Client: How does a binder grip a helical surface where exposed aromatic rings and small hydrophobic patches lie among charged side chains? My target is a tetratricopeptide repeat protein from Cyanophyceae.

Target sequence: MISYYRWLKKYEEAIVSYDKAIAIKPDYHEAWYNRGVALDKLKKYEEAIVSYDKAIAIKPDYHEAWYNRGIILDDLQRY

Starting nanobody: QVQLVESGGGVVQPGRSLRLSCAASGFTSSTGAIGWYRQAPGKQRELVASIILDSGTTNYADSVKGRFTISRDNSKNTMYLQMNSLKPEDTAVYYCATVEKSSRSLGVPRHWGQGTQVTVSS

The predicted pose of the binder on its target:
Amino acid sequence: MISYYRWLKKYEEAIVSYDKAIAIKPDYHEAWYNRGVALDKLKKYEEAIVSYDKAIAIKPDYHEAWYNRGIILDDLQRY
Amino acid sequence: QVQLVESGGGVVQPGRSLRLSCAASGFTSSTGAIGWYRQAPGKQRELVASIILDSGTTNYADSVKGRFTISRDNSKNTMYLQMNSLKPEDTAVYYCATVEKSSRSLGVPRHWGQGTQVTVSS
Repeated sequence: MISYYRWLKKYEEAIVSYDKAIAIKPDYHEAWYNRGVALDKLKKYEEAIVSYDKAIAIKPDYHEAWYNRGIILDDLQRY
Repeated sequence: QVQLVESGGGVVQPGRSLRLSCAASGFTSSTGAIGWYRQAPGKQRELVASIILDSGTTNYADSVKGRFTISRDNSKNTMYLQMNSLKPEDTAVYYCATVEKSSRSLGVPRHWGQGTQVTVSS
């Protein structure tokens, strides 16, 4: 229970940091990508896809963002 | 397989508009994104505008924000770049490109058109 709370708080704090970075530089594709990863870990899959899409729109050949996006879409099809 | 043909380029005066078209022989379920790129003489090719096909998410280079709009015709395999308030620095060869959504590839597959020349001069 406490480690689950600490786990949640870790990724939520990371998202806050990435949002600050994006506010300074909205075209920072790595920050958008890492935001997506944190949301993915929190199981906020639709929001993770939005962040990955922002990263891909900035850098269309960003294979890490495509890869993780694809994994989420496969998982959503299972539901 | 995917063949891309750009059209709509030409010579125009500053402040005028052009619409570029990118006709594809077939966007498929594996097509993930479309981008418009440009290359001015002596410069590197740069991304101008992009769209993620299934979400509609777009991005624009800072130099064209508020002036250029990427769009698509859902009834045709055609993408457009509406270019308003053209400036001499917009002079370049413009290319459309597609990016496949593949989770298995390190080098994301990309298909390029031949390009269309846009010249903005008085």

Consultant: It has to cover the greasy parts without stranding charges away from water or a partner. Every structure and binding outcome here comes from computation, not experiment. Numbering runs sequentially along each chain, with no antibody scheme. Each round changes the parent sequence, meaning the best binder so far.

Client: The first round is Ser55Glu + Leu106Phe. Binder Ser55, in CDR2, hydrogen-bonds to target Asp53, while Leu106, in CDR3, grazes target His63.

Consultant: Predicted affinity is lower, and the parent sequence stays. The variant has no reliable placement. Glutamate would put a negative charge beside an aspartate, a plausible cost, but the two changes cannot be separated.

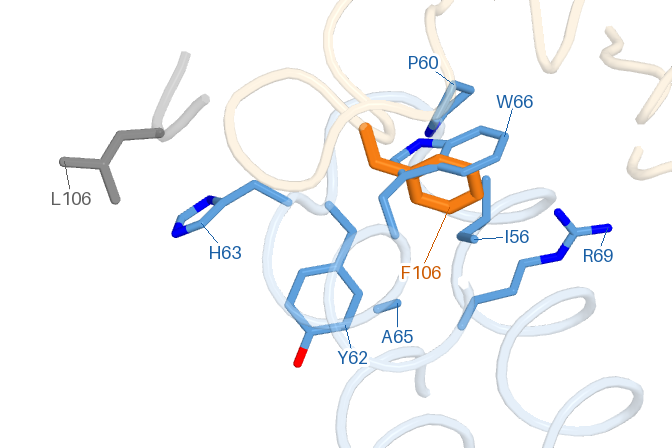
Leu106Phe overlaid on the earlier pose, with the old side chain gray, the new one orange, and target residues, including His63 and Trp66, blue. These views use one predicted model apiece and draw its polar contacts as dashes; the discussion ignores those that don't recur across predictions.

Client: What about Ser55Gly + Leu106Ile, at those same contacts?

Consultant: The calculation disfavors the pair, again without a dependable pose. Glycine adds no charge, so simply losing the serine hydroxyl may matter, though isoleucine could contribute.

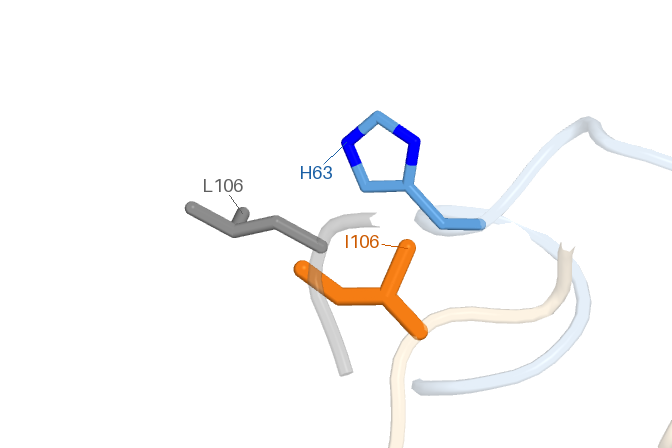
Leu106Ile beside target His63.

Client: Next is Lys101Phe in CDR3, where the lysine lies against target Trp66.

Consultant: Predicted affinity is higher, and the change is kept. Phe101 contacts target Trp66 and Tyr67, and binder Thr31 now meets that tryptophan too. A ring probably suits this aromatic patch by covering more nonpolar surface.

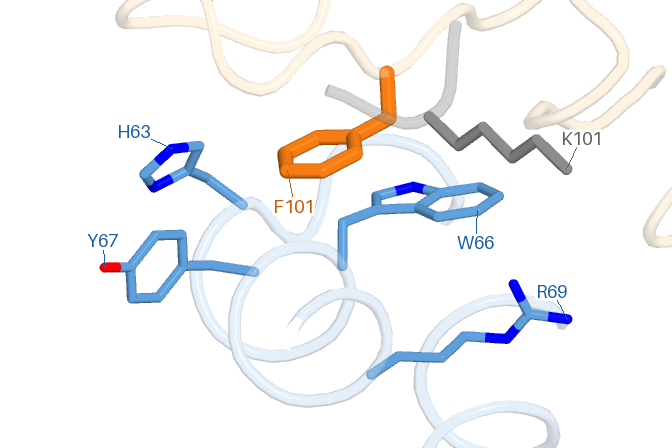
Lys101Phe with target His63, Trp66, Tyr67 and Arg69.

Client: And Thr57Asn + Asn59Trp in CDR2? The threonine rests against target Asp53 and Lys54, the asparagine against target Ala57 and Ile58.

Consultant: That is strongly disfavored by the calculation. No trustworthy pose emerges, so crowding by tryptophan and loss of threonine's methyl group are only possibilities.

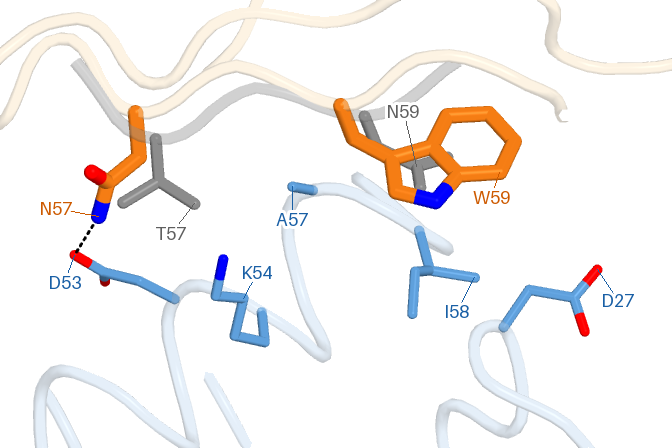
Thr57Asn + Asn59Trp near target Asp53, Lys54, Ala57 and Ile58.

Client: Ser50Met + Ser55Glu? These CDR2 serines hydrogen-bond to the target's Ala57 backbone and Asp53, respectively.

Consultant: Predicted affinity is far lower, and the binding geometry is uncertain. Both hydroxyls give way to longer side chains, which probably cannot reproduce those close polar contacts.

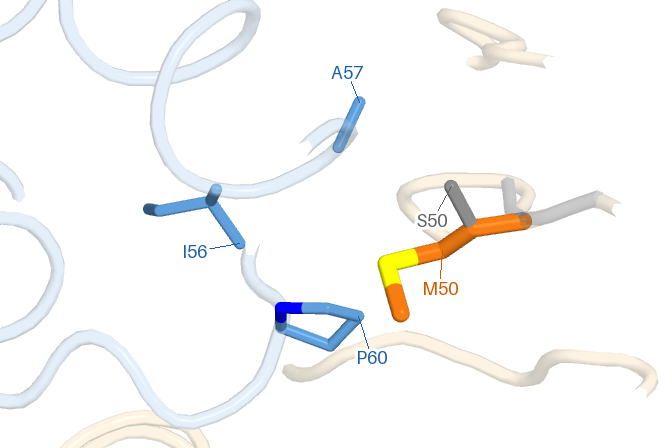
Ser50Met overlaid on the earlier pose, near target Ile56, Ala57 and Pro60.

Client: How about Ser103Arg + Arg110Gln in CDR3? Ser103 has no consistent partner, while Arg110 forms a salt bridge with target Asp61.

Consultant: The calculation favors this pair, which joins the parent sequence. Arg103 lies against target Asp74 and forms a salt bridge, while Gln110 only brushes target Asp61. The new bridge may be better placed than the old, although neither change is tested alone.

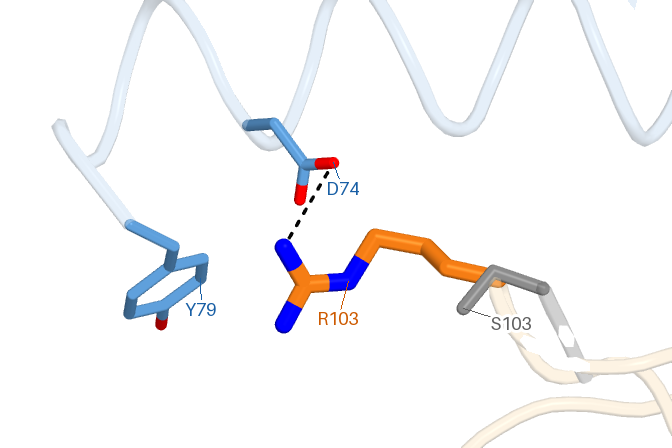
Ser103Arg with target Asp74 and Tyr79.

Client: Ser55Arg + Leu106Ser revisits the hydrogen bond to target Asp53 and the light contact with target His63. What happens?

Consultant: Predicted affinity is much lower, with no settled pose. Even a charge complementary to the aspartate fails in this pairing, suggesting that size and hydrogen-bond geometry matter at binder position 55. Losing the leucine may also cost something.

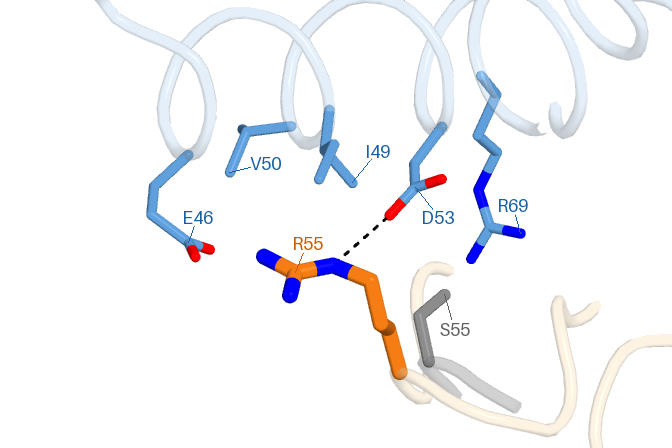
Ser55Arg near target Glu46, Asp53 and Arg69.

Client: Gly32Leu + Ser50Met? The glycine, in CDR1, skims target Trp66, and the serine bonds to the backbone of target Ala57.

Consultant: The calculation heavily disfavors it and cannot place the binder reliably. Both pairs containing Ser50Met fare badly, which casts suspicion on methionine without isolating it.

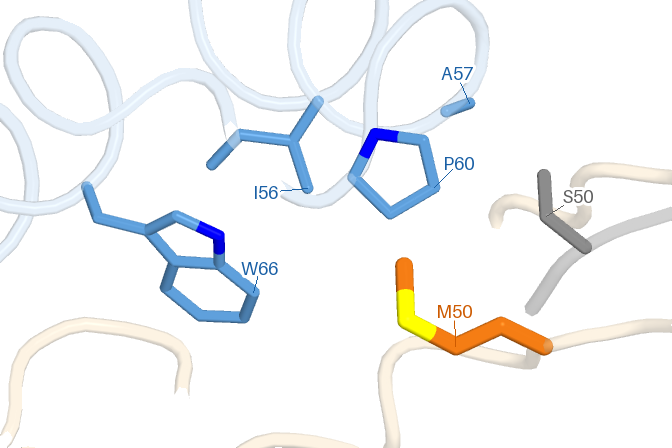
Ser50Met among target Ile56, Ala57, Pro60 and Trp66.

Client: Then Gly32Ser + Thr58Ala, where the old residues make only glancing contact with target Trp66 and Ala57, respectively.

Consultant: Predicted affinity falls sharply, and no convincing complex appears. Such marginal contacts do not explain so large a loss.

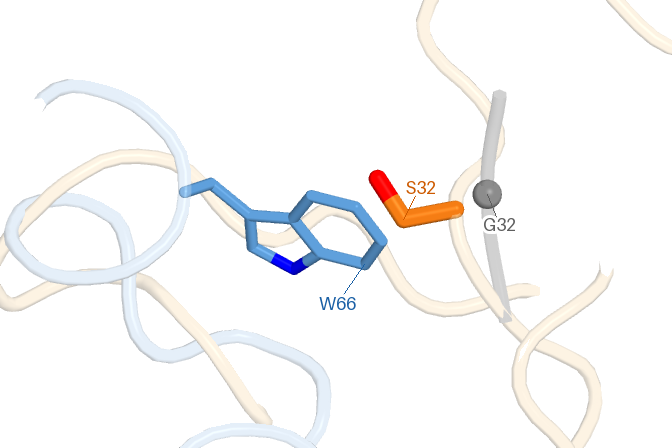
Gly32Ser overlaid on the earlier pose, beside target Trp66.

Client: What does Asn59Arg do alone? The asparagine sits against target Ala57 and Ile58.

Consultant: It is strongly disfavored by the calculation, so the parent sequence stands. With no reliable pose, the cause is unclear.

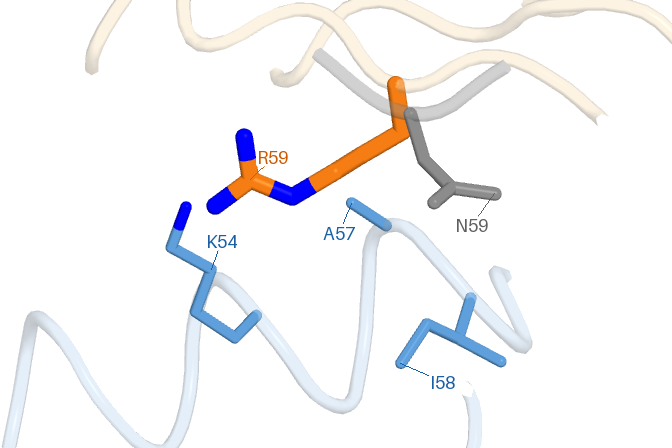
Asn59Arg overlaid on the earlier pose, near target Lys54, Ala57 and Ile58.

Client: Leu106Pro + Pro109Tyr, in CDR3? Leu106 grazes target His63, and Pro109 has no lasting target contact.

Consultant: Predicted affinity is higher, and both changes carry forward. Pro106 just reaches target Tyr67, Tyr109 has no steady partner, and binder Ile52 picks up contact with target Ala57. The changed residues' contacts explain little; moving a proline may alter the loop's preferred shape.

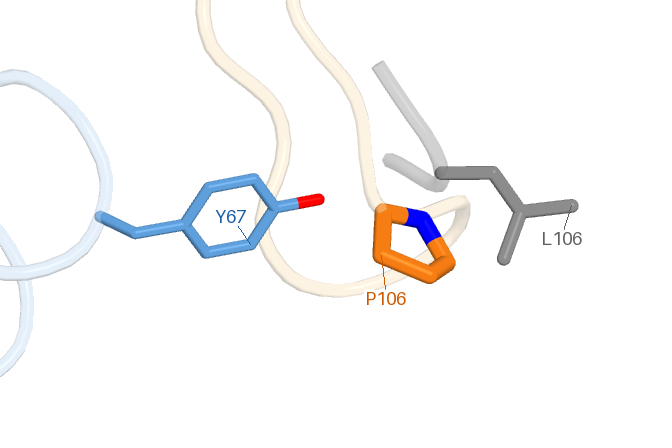
Leu106Pro beside target Tyr67.

Client: Consider Ser50Trp + Arg103Tyr. The serine bonds to target Ala57's backbone, and the arginine pairs with target Asp74.

Consultant: The calculation disfavors this by a wide margin. Trp50 meets target Pro60 but loses the backbone bond, which binder Asn59 now makes instead. Tyr103 only skims target Ile71 and Asp74. Bulk at position 50, the missing salt bridge, or both could be responsible.

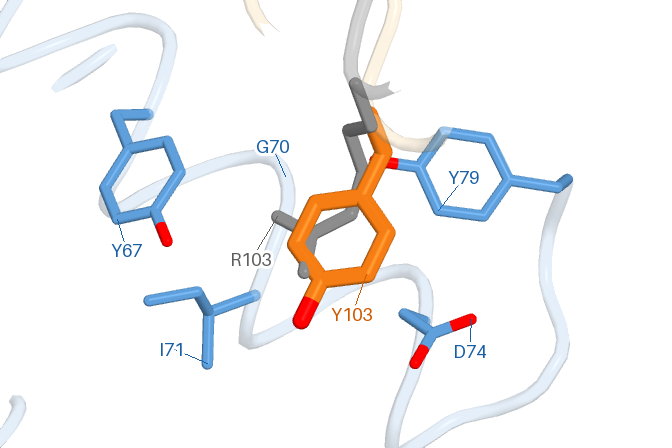
Arg103Tyr near target Ile71, Asp74 and Tyr79.

Client: Asn59Arg comes up again, now with the altered CDR3. The asparagine still contacts target Ala57 and Ile58.

Consultant: Predicted affinity is about level, and the change is not kept. Arginine retains both contacts and adds a salt bridge to target Asp27, while binder Ile52 loses contact with target Ala57, perhaps offsetting it. The same change can evidently fare very differently in different parent sequences.

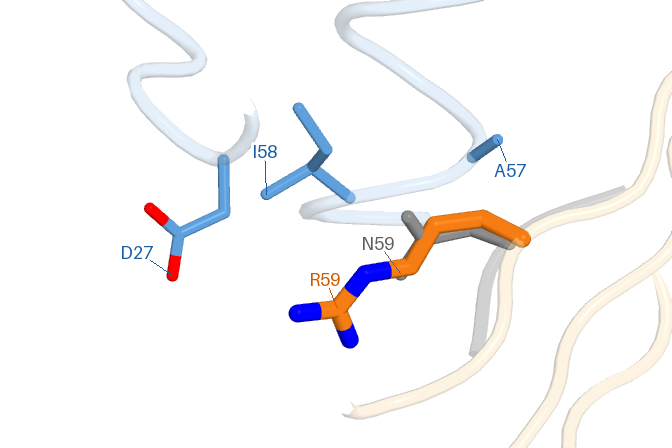
Asn59Arg with target Asp27, Ala57 and Ile58.

Client: Ile52Val + Phe101Arg? The isoleucine, in CDR2, covers target Asp53, Ile56 and Ala57, and the phenylalanine meets target Trp66 and Tyr67.

Consultant: The calculation has no real preference, so the parent sequence remains. Val52 keeps target Ile56 and Ala57, and Arg101 reaches target Gly70 and forms a salt bridge with target Asp74. Among other shifts, binder Arg103 stops nestling against that aspartate. An ionic contact may be compensating for the aromatic ones.

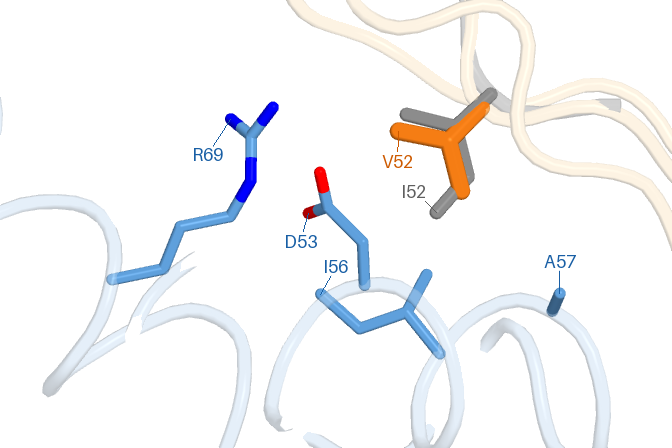
Ile52Val with target Asp53, Ile56, Ala57 and Arg69.

Client: What of Ala33Tyr + Thr57Ser? The alanine, in CDR1, touches target Trp66, and the threonine target Asp53.

Consultant: Predicted affinity is lower. Tyr33 contacts target Pro60 and Trp66, and Ser57 hydrogen-bonds to target Asp53. However, binder Leu47 loses target Ile58 and Pro60, and binder Ser50 loses its backbone bond. The larger ring may push its neighbors off the target.

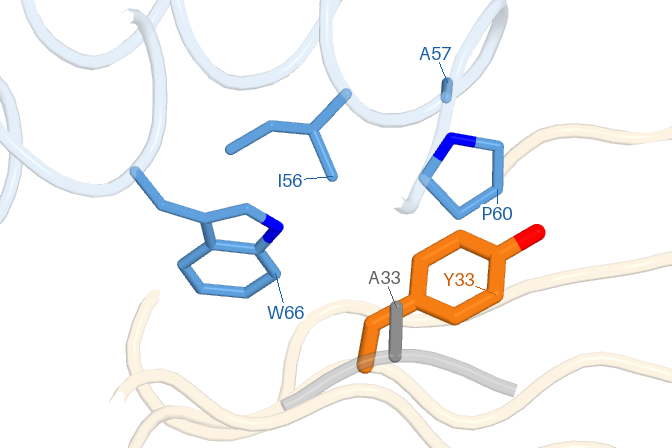
Ala33Tyr among target Ile56, Ala57, Pro60 and Trp66.

Client: Thr31Gln + Ile52Val? The threonine, in CDR1, leans on target Trp66, and the isoleucine on target Asp53, Ile56 and Ala57.

Consultant: This is favored by the calculation and becomes the parent sequence. Gln31 lightly touches target Trp66, Arg69 and Leu73, while Val52 keeps the isoleucine's partners. Binder Thr57 gains target Lys54, but binder Leu47 loses target Ile58, and binder Asp54 nears the like-charged target Asp53. The binder may seat better overall, though valine also appeared in a neutral pair and cannot take the credit alone.

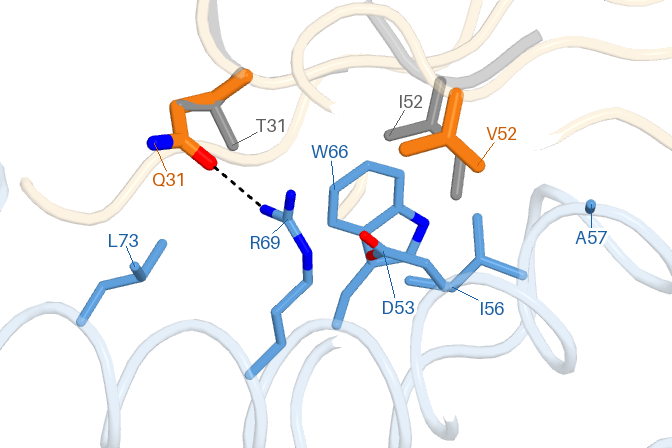
Thr31Gln + Ile52Val with target Asp53, Ile56, Ala57, Trp66, Arg69 and Leu73.

Client: And Gly32Asp + Arg103Leu? The glycine skims target Trp66; the arginine lies along target Asp74 and Tyr79, forming a salt bridge with the former.

Consultant: Predicted affinity is essentially unchanged, and neither change is kept. Asp32 rests against target Trp66, and Leu103 against target Asp74. The added contact may balance the lost bridge; in this combination, neither glycine nor arginine is indispensable.

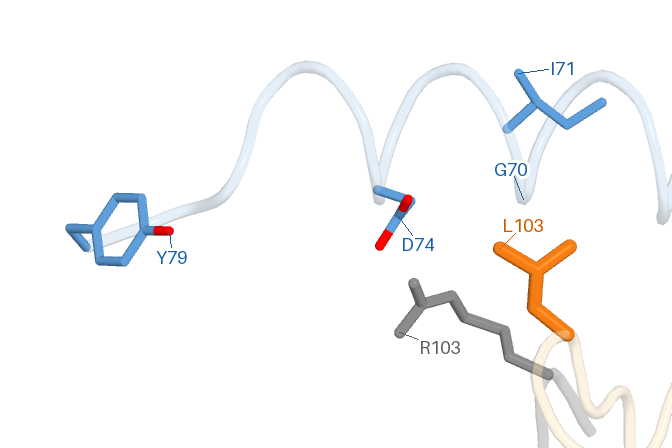
Arg103Leu with target Gly70, Ile71, Asp74 and Tyr79.

Client: Which design comes out best overall?

Consultant: The one carrying Thr31Gln + Ile52Val + Lys101Phe + Ser103Arg + Leu106Pro + Pro109Tyr + Arg110Gln. Its predicted affinity is far higher than the starting nanobody's, and its interface is modelled with confidence.

Final sequence: QVQLVESGGGVVQPGRSLRLSCAASGFTSSQGAIGWYRQAPGKQRELVASIVLDSGTTNYADSVKGRFTISRDNSKNTMYLQMNSLKPEDTAVYYCATVEFSRRSPGVYQHWGQGTQVTVSS

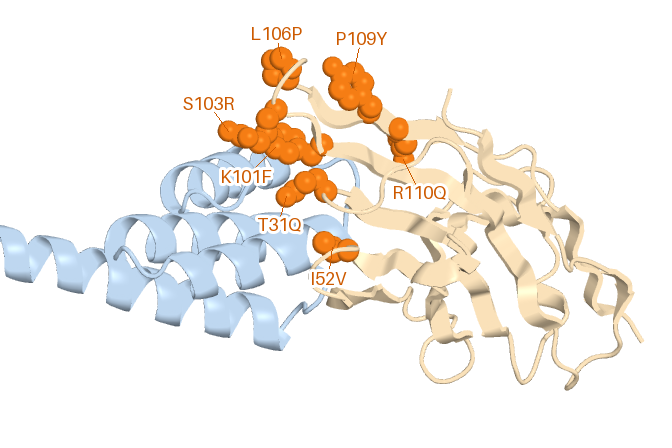
The final complex, with the target pale blue, the binder pale orange, and side chains that differ from the start as orange spheres.

Client: So what does this target want from a binder?

Consultant: The predictions favor nonpolar cover for target Trp66, supplied by binder Ala33, Val99, Phe101 and Val108, with the last two also reaching target Tyr67. Phenylalanine at 101 is the only gain shown by a lone change. Binder Leu47 and Val52 extend the aliphatic cover to target Pro60, Ile56 and Ala57.

Around that patch, they favor compact polar side chains: binder Ser50 bonding to target Ala57's backbone, binder Ser55 to target Asp53, and binder Thr57 and Asn59 alongside. Binder Asp54 pairs with target Arg69, and binder Arg103 with target Asp74, although leucine at 103 is tolerated together with Gly32Asp. They also favor the paired Pro106 and Tyr109 in CDR3, despite little direct contact.

They argue against bulk at binder positions 33 and 50 and against replacing Ser55, though all that evidence comes from paired changes. Extra contacts do not reliably raise predicted affinity when existing ones are lost in exchange.